Q: The target is a bacterial Pleckstrin homology domain-containing protein from Actinomycetota.

Target sequence: MATLAVEGDELHLQLSTWEKIGAFHSDIRVPTDSVAAVDVATVPRSTVRGMRSPGTGLPGVVALGTWRYRGGPDFIAVYRNRPSVVVTLRNQPFTRLIVSVDDPDAVAAEIRRAIPSAAA

Starting nanobody, numbered sequentially along the chain: QVQLVESGGGLVQSGDSLRLSCTASGRTSLILIMGWYRQAPGKRRELVADIFPDDRTNYADSVKGRFTISRDNTKDTVYLQMNSLKPEDTAVYYCNAILILGGEQYWGKGTQVTVSS

The predicted pose of the binder on its target:
């Protein structure tokens, strides 16, 4: 399963070997200042949007890879029965990272602490 | 193409154990997820347990602590160890494989498990 962690000034989405193969993608690193929002959710049907290109997907079971749509694309690594973190990005190749993680509240809190204050 | 063959079903009494096996053949190197579903009479097919390539597992709430999914070293055979069986576990149990890329699913023919009180 993927991990999502703050490493210095970057947010690092680390994929396992199987996830890299299934997603047709390597690890993703984005600046922490590119993070516009962080949410914790069970991934509802409306969260996964668009067409998979490329990746692995079976609705309601697994979604792994790139989902392209108007306002996208999203990178998705979600599995059923696992909570997810939704990271909304600005000025990045992906509009959102949607990732199943073991402790979503802790992960979201870590990311939020790393977001520069808009008032600063 | 992947073929799945289940075995190990049968008639047992409440509190007994059974072990189901499912062997995959064909293009098994493309399998991402293997698992077990069940369908009781008049109900929809439901997930019982699945296992991922890194050996992470998921279980339905109704079977947690009683059932264990496992896989042999080749990853072509999965097992479902079913302990403390209840009449509510009575169903046809289906093996399932989900392939990398495209997410194609393959199903076995199913094996009947019947638990009498």

A: All structures and binding effects here are computed, with each outcome resting on an interface score rather than an experiment.

Q: What does I100H, in the nanobody's CDR3, do?

A: It scores below the starting design. The mutation trades a hydrophobic branch for a polar ring, but neither version has a reliable binding pose, so contacts cannot explain the drop.

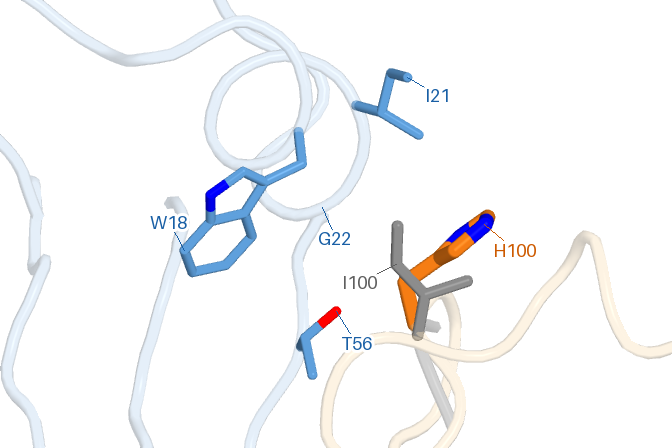
I100H near target W18, I21, G22 and T56, with the old side chain gray, the new one orange and target residues blue. The close-ups each come from a single predicted structure, whose polar contacts are dashed; the text goes by what most predictions agree on, which may be fewer bonds.

Q: And D50W, in CDR2?

A: It is expected to hurt. A small acid becomes a bulky aromatic, and the placement on the target stays uncertain. The starting design is kept.

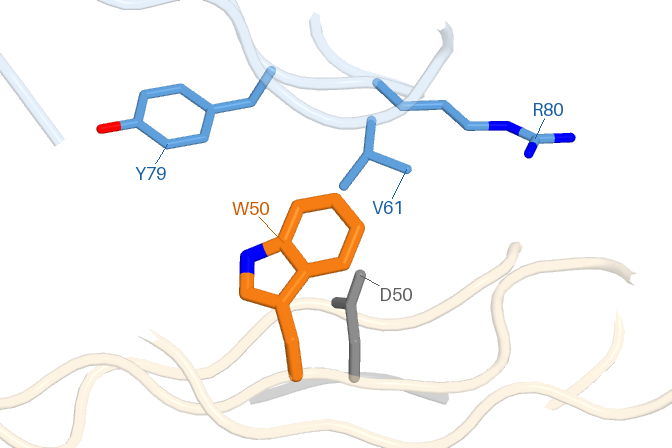
D50W with target V61, Y79 and R80.

Q: How does L101F, in CDR3, fare?

A: It is superior by the score and becomes the best design so far. A well-defined pose now appears. F101 rests against the target's helical I21 and G22 and loop residue F24, while its backbone hydrogen-bonds to target T56 and the backbone of G57. The broad ring probably suits this nonpolar patch, steadying CDR3 beside the strand.

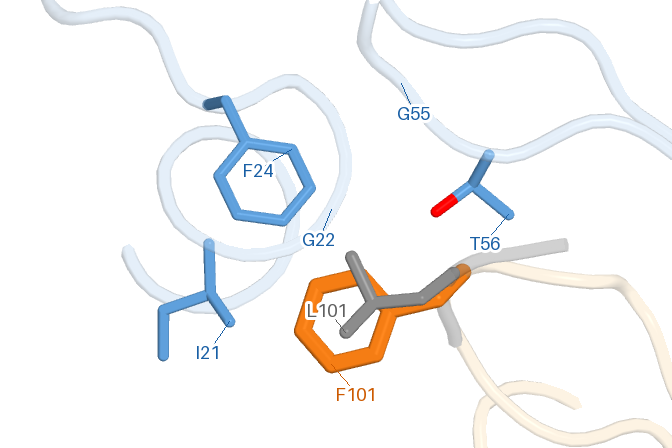
L101F with target I21, G22, F24, G55 and T56.

Q: What about G102P, next door?

A: It scores about level with the best design so far and is not kept. Glycine and proline both only graze target G57, but the pose shifts. Binder I33 gains contact with target Y79, and binder Y37 and L47 engage target N81. Binder L47 and D50 lose their hold on target R80, while binder R56 escapes the like charge of target R82. These gains and losses may cancel.

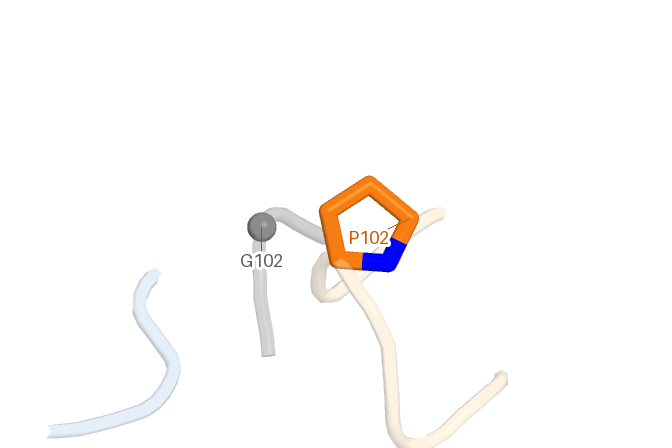
G102P, with no target residue close enough to be drawn.

Q: What happens with I100L?

A: It is expected to enhance affinity and is carried forward with L101F. Isoleucine lies against W18, I21 and G22 on the target's helix, whereas leucine only brushes these and T56. Lighter contact does not explain the gain, though moving the branch away from the backbone might let CDR3 settle more comfortably.

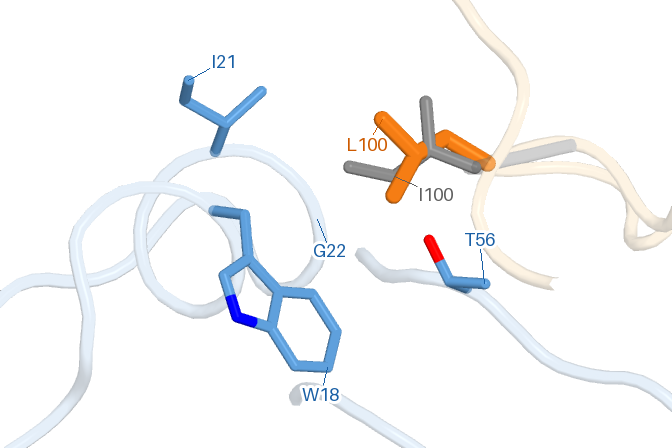
I100L with target W18, I21, G22 and T56.

Q: How does P53V, in CDR2, compare?

A: It scores far below the best design so far. Both side chains sit against target W18, so the contacts offer no explanation. Proline restricts the backbone, and CDR2 may depend on that shape.

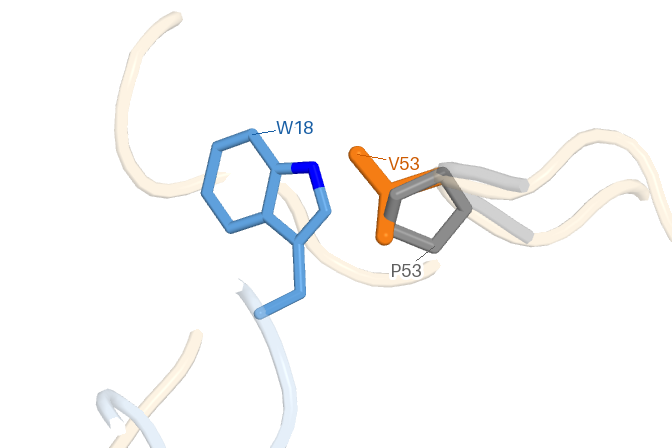
P53V with target W18.

Q: What does F101Y do?

A: It is expected to reduce affinity. Tyrosine keeps contact with target G22 and F24 and the backbone bonds to T56 and G57. It swaps packing on target I21 for a hydrogen bond to that residue's backbone, and its own backbone also bonds to target R52. Elsewhere, binder L32 leaves target V62, binder D54 loses its bond to the backbone of target M1, and binder R56 loses a salt bridge to target D102. Accommodating the hydroxyl seems to cost more across the interface than the new bonds repay.

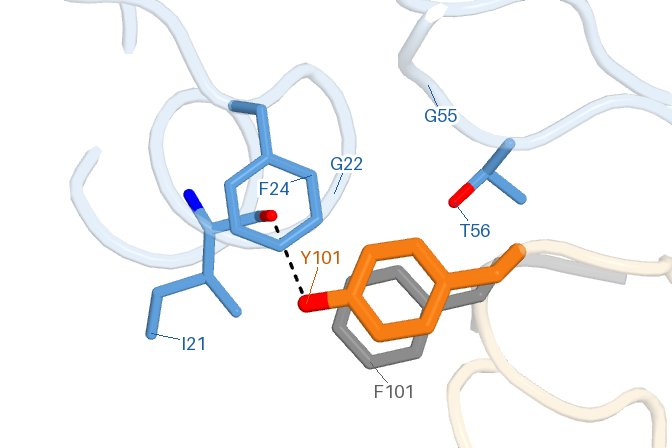
F101Y with target I21, G22, F24, G55 and T56.

Q: And F52L, in CDR2?

A: It scores far above the best design so far and joins I100L and L101F. Phenylalanine packs only against target Y79, while leucine reaches M1, Y79 and R82. Binder D50 gains a salt bridge to target R82, binder N58 trades its hydrogen bond to that arginine for packing, and binder R56 no longer sits close to its like charge. The smaller side chain apparently lets R82 settle among better partners.

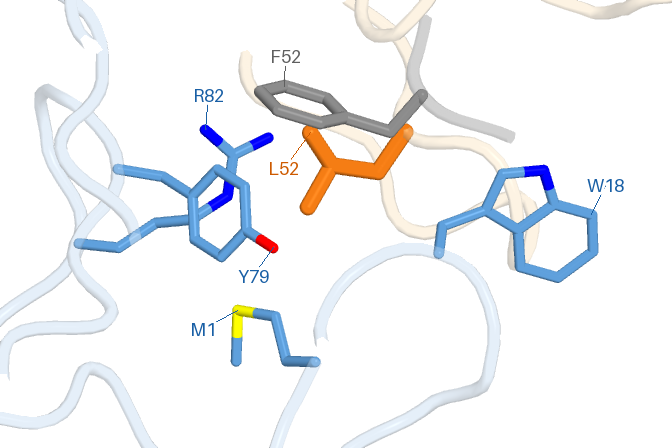
F52L with target M1, W18, Y79 and R82.

Q: What is the effect of R56T, also in CDR2?

A: It is inferior by the score. Threonine still touches target M1, but the arginine's salt bridge to target D102 is gone. Binder L47 and D50 also lose their contacts with target R80, which gains a hydrogen bond from binder Q105. A long, positive side chain probably helps hold this edge of the interface.

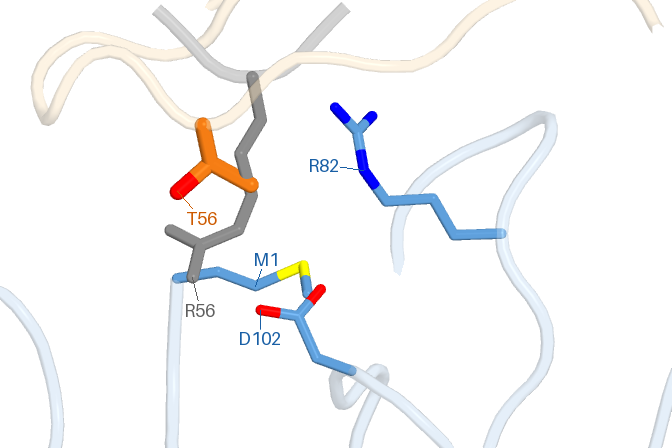
R56T with target M1, R82 and D102.

Q: What about I98E, in CDR3?

A: It is expected to hurt greatly. Isoleucine nestles against the target's strand residues L58 and V61, and with glutamate the pose becomes unreliable. Burying a charge against these hydrophobic side chains is likely to be costly.

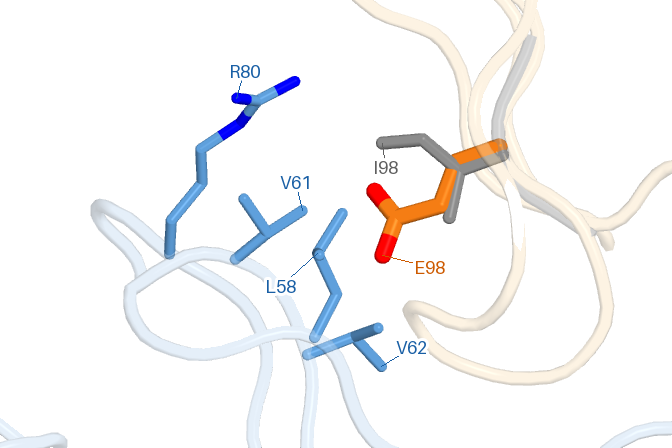
I98E, laid onto the earlier design's pose, with target L58, V61, V62 and R80.

Q: How does G103Y, in the same loop, turn out?

A: It is far inferior by the score. Glycine just skims target G57 and L58, while tyrosine packs against V62 and hydrogen-bonds to the backbone of L64. However, binder F101 loses its backbone bond to target G57, and binder L47 leaves target R80. The added bulk, or the lost flexibility, may pull CDR3 off the strand.

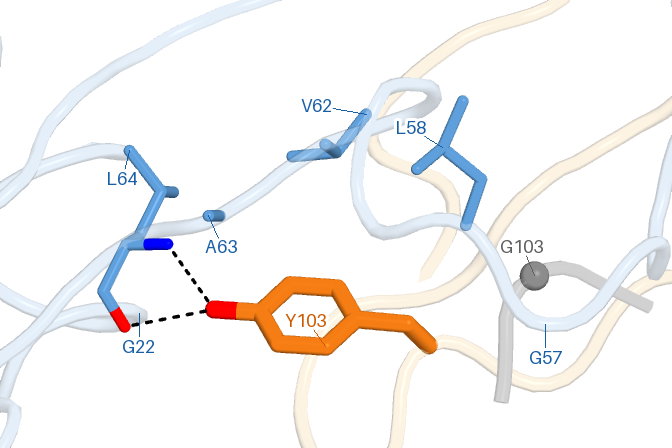
G103Y with target G22, G57, L58, V62, A63 and L64.

Q: What does I98L do?

A: It scores below the best design so far. Leucine keeps the contacts with target L58 and V61 and adds V62, so the contacts do not account for the loss. Isoleucine's branching near the backbone may suit the local shape better.

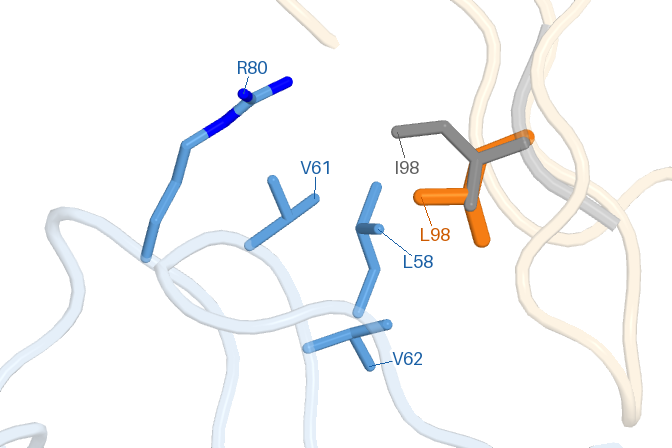
I98L with target L58, V61, V62 and R80.

Q: And L52A?

A: It is expected to reduce affinity sharply. Leucine's packing against target M1, Y79 and R82 gives way to no consistent contact at all. A methyl group seems too short to fill the space between them.

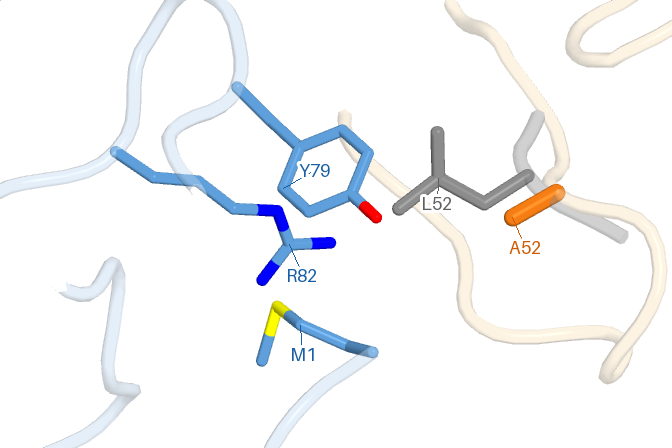
L52A with target M1, Y79 and R82.

Q: What about L52Y?

A: This scores far below the leucine design. Like the original phenylalanine, tyrosine packs only against target Y79. Target R82 loses its salt bridge with binder D50 and its packing with binder N58, and lies against the like-charged binder R56 instead. Together, the variants suggest that this site needs a medium aliphatic side chain, with alanine too small and aromatic rings disturbing R82.

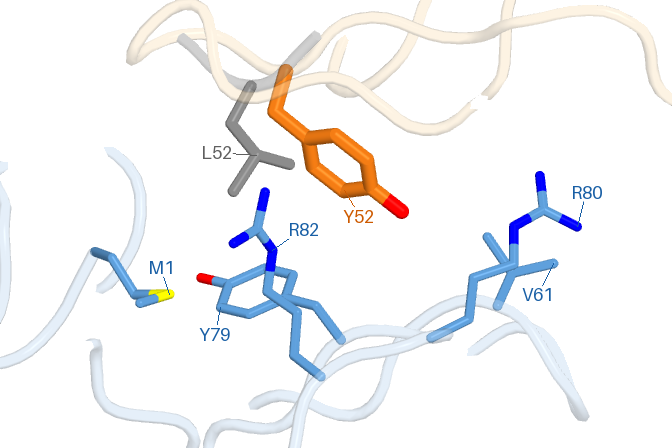
L52Y with target M1, V61, Y79, R80 and R82.

Q: How does D50Q fare?

A: It is expected to hurt severely. Aspartate forms salt bridges to both R80 and R82 in a target loop, and with glutamine no dependable pose remains. The amide is neutral and longer, so either charge or size could be responsible.

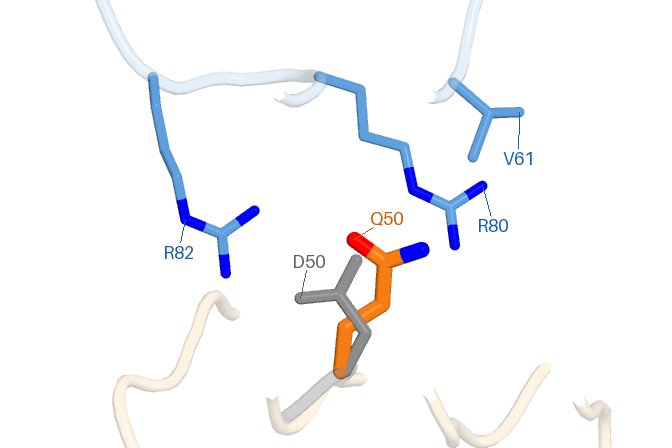
D50Q, laid onto the earlier design's pose, with target V61, R80 and R82.

Q: What happens with F101R?

A: By the score, it is far inferior. Arginine keeps contact with target F24 but loses the packing on I21 and the backbone bonds to T56 and G57. Binder L100 now presses against target I21 and G22, without making up the loss. A flexible, charged chain appears unable to anchor the loop as the nonpolar ring does.

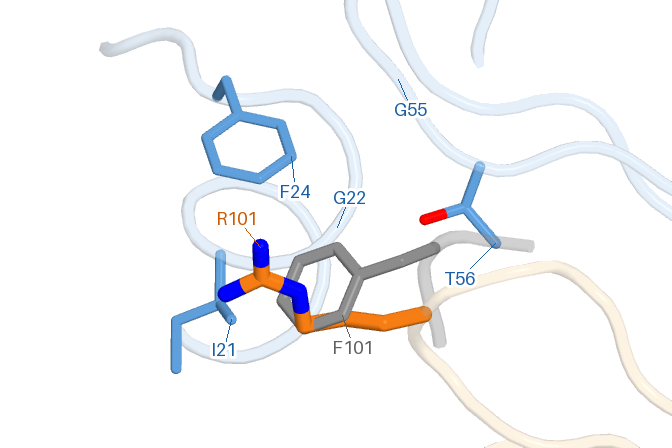
F101R with target I21, G22, F24, G55 and T56.

Q: And D50L?

A: A large drop in affinity is expected. Leucine is branched much like aspartate but cannot form salt bridges with target R80 and R82, and the pose becomes uncertain. A hydrophobic group probably leaves those charges poorly satisfied.

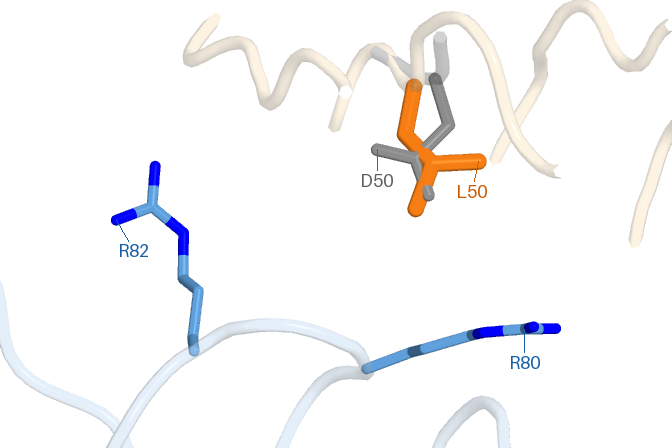
D50L with target R80 and R82.

Q: What does D50N do?

A: It scores far below the best design so far, with no trustworthy pose. Asparagine nearly matches aspartate in size and can still hydrogen-bond. This points to the negative charge itself as what target R80 and R82 need, a reading that also fits glutamine, leucine and tryptophan.

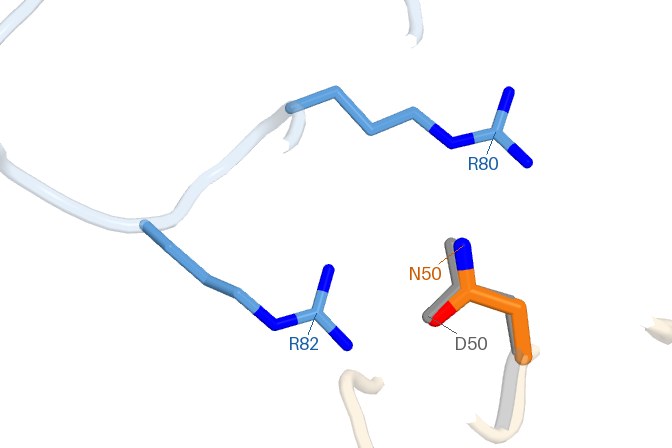
D50N, laid onto the earlier design's pose, with target R80 and R82.

Q: Which design is best overall?

A: The one carrying F52L+I100L+L101F. It scores far above the start and has a confidently predicted interface.

Its sequence is: QVQLVESGGGLVQSGDSLRLSCTASGRTSLILIMGWYRQAPGKRRELVADILPDDRTNYADSVKGRFTISRDNTKDTVYLQMNSLKPEDTAVYYCNAILLFGGEQYWGKGTQVTVSS

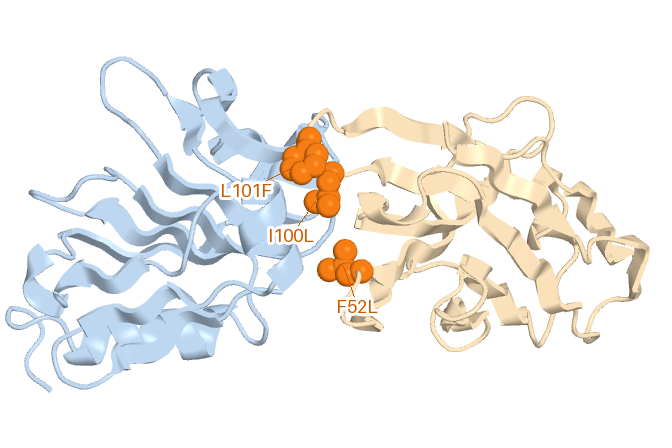
The whole final complex, with the target pale blue, the binder pale orange and the side chains that differ from the start as orange spheres.

Q: What does this target want from a binder?

A: The predictions favor a charged anchor in CDR2 and a hydrophobic one in CDR3. In CDR2, they favor aspartate at 50 to pair with target R80 and R82, leucine at 52 to fit among target M1, Y79 and R82, proline at 53 against target W18, and arginine at 56 to reach target D102.

In CDR3, they favor phenylalanine at 101 against target I21 and F24, with its backbone bonded to target T56 and G57. Isoleucine at 98 suits target L58 and V61, leucine is preferred at 100, and glycine at 103 seems to preserve the loop's fit.

Around these anchors, binder L32 and I33 cover target V62, and binder Y37 and L47 engage target R80, though these positions are untested by mutation.

The predictions disfavor removing the charge at binder positions 50 or 56, adding one at 98 or 101, putting an aromatic ring or a very small side chain at 52, replacing proline with valine at 53, and placing tyrosine at 101 or 103. Extra contacts at one residue count for little in these predictions when they displace the salt bridges and backbone bonds around it.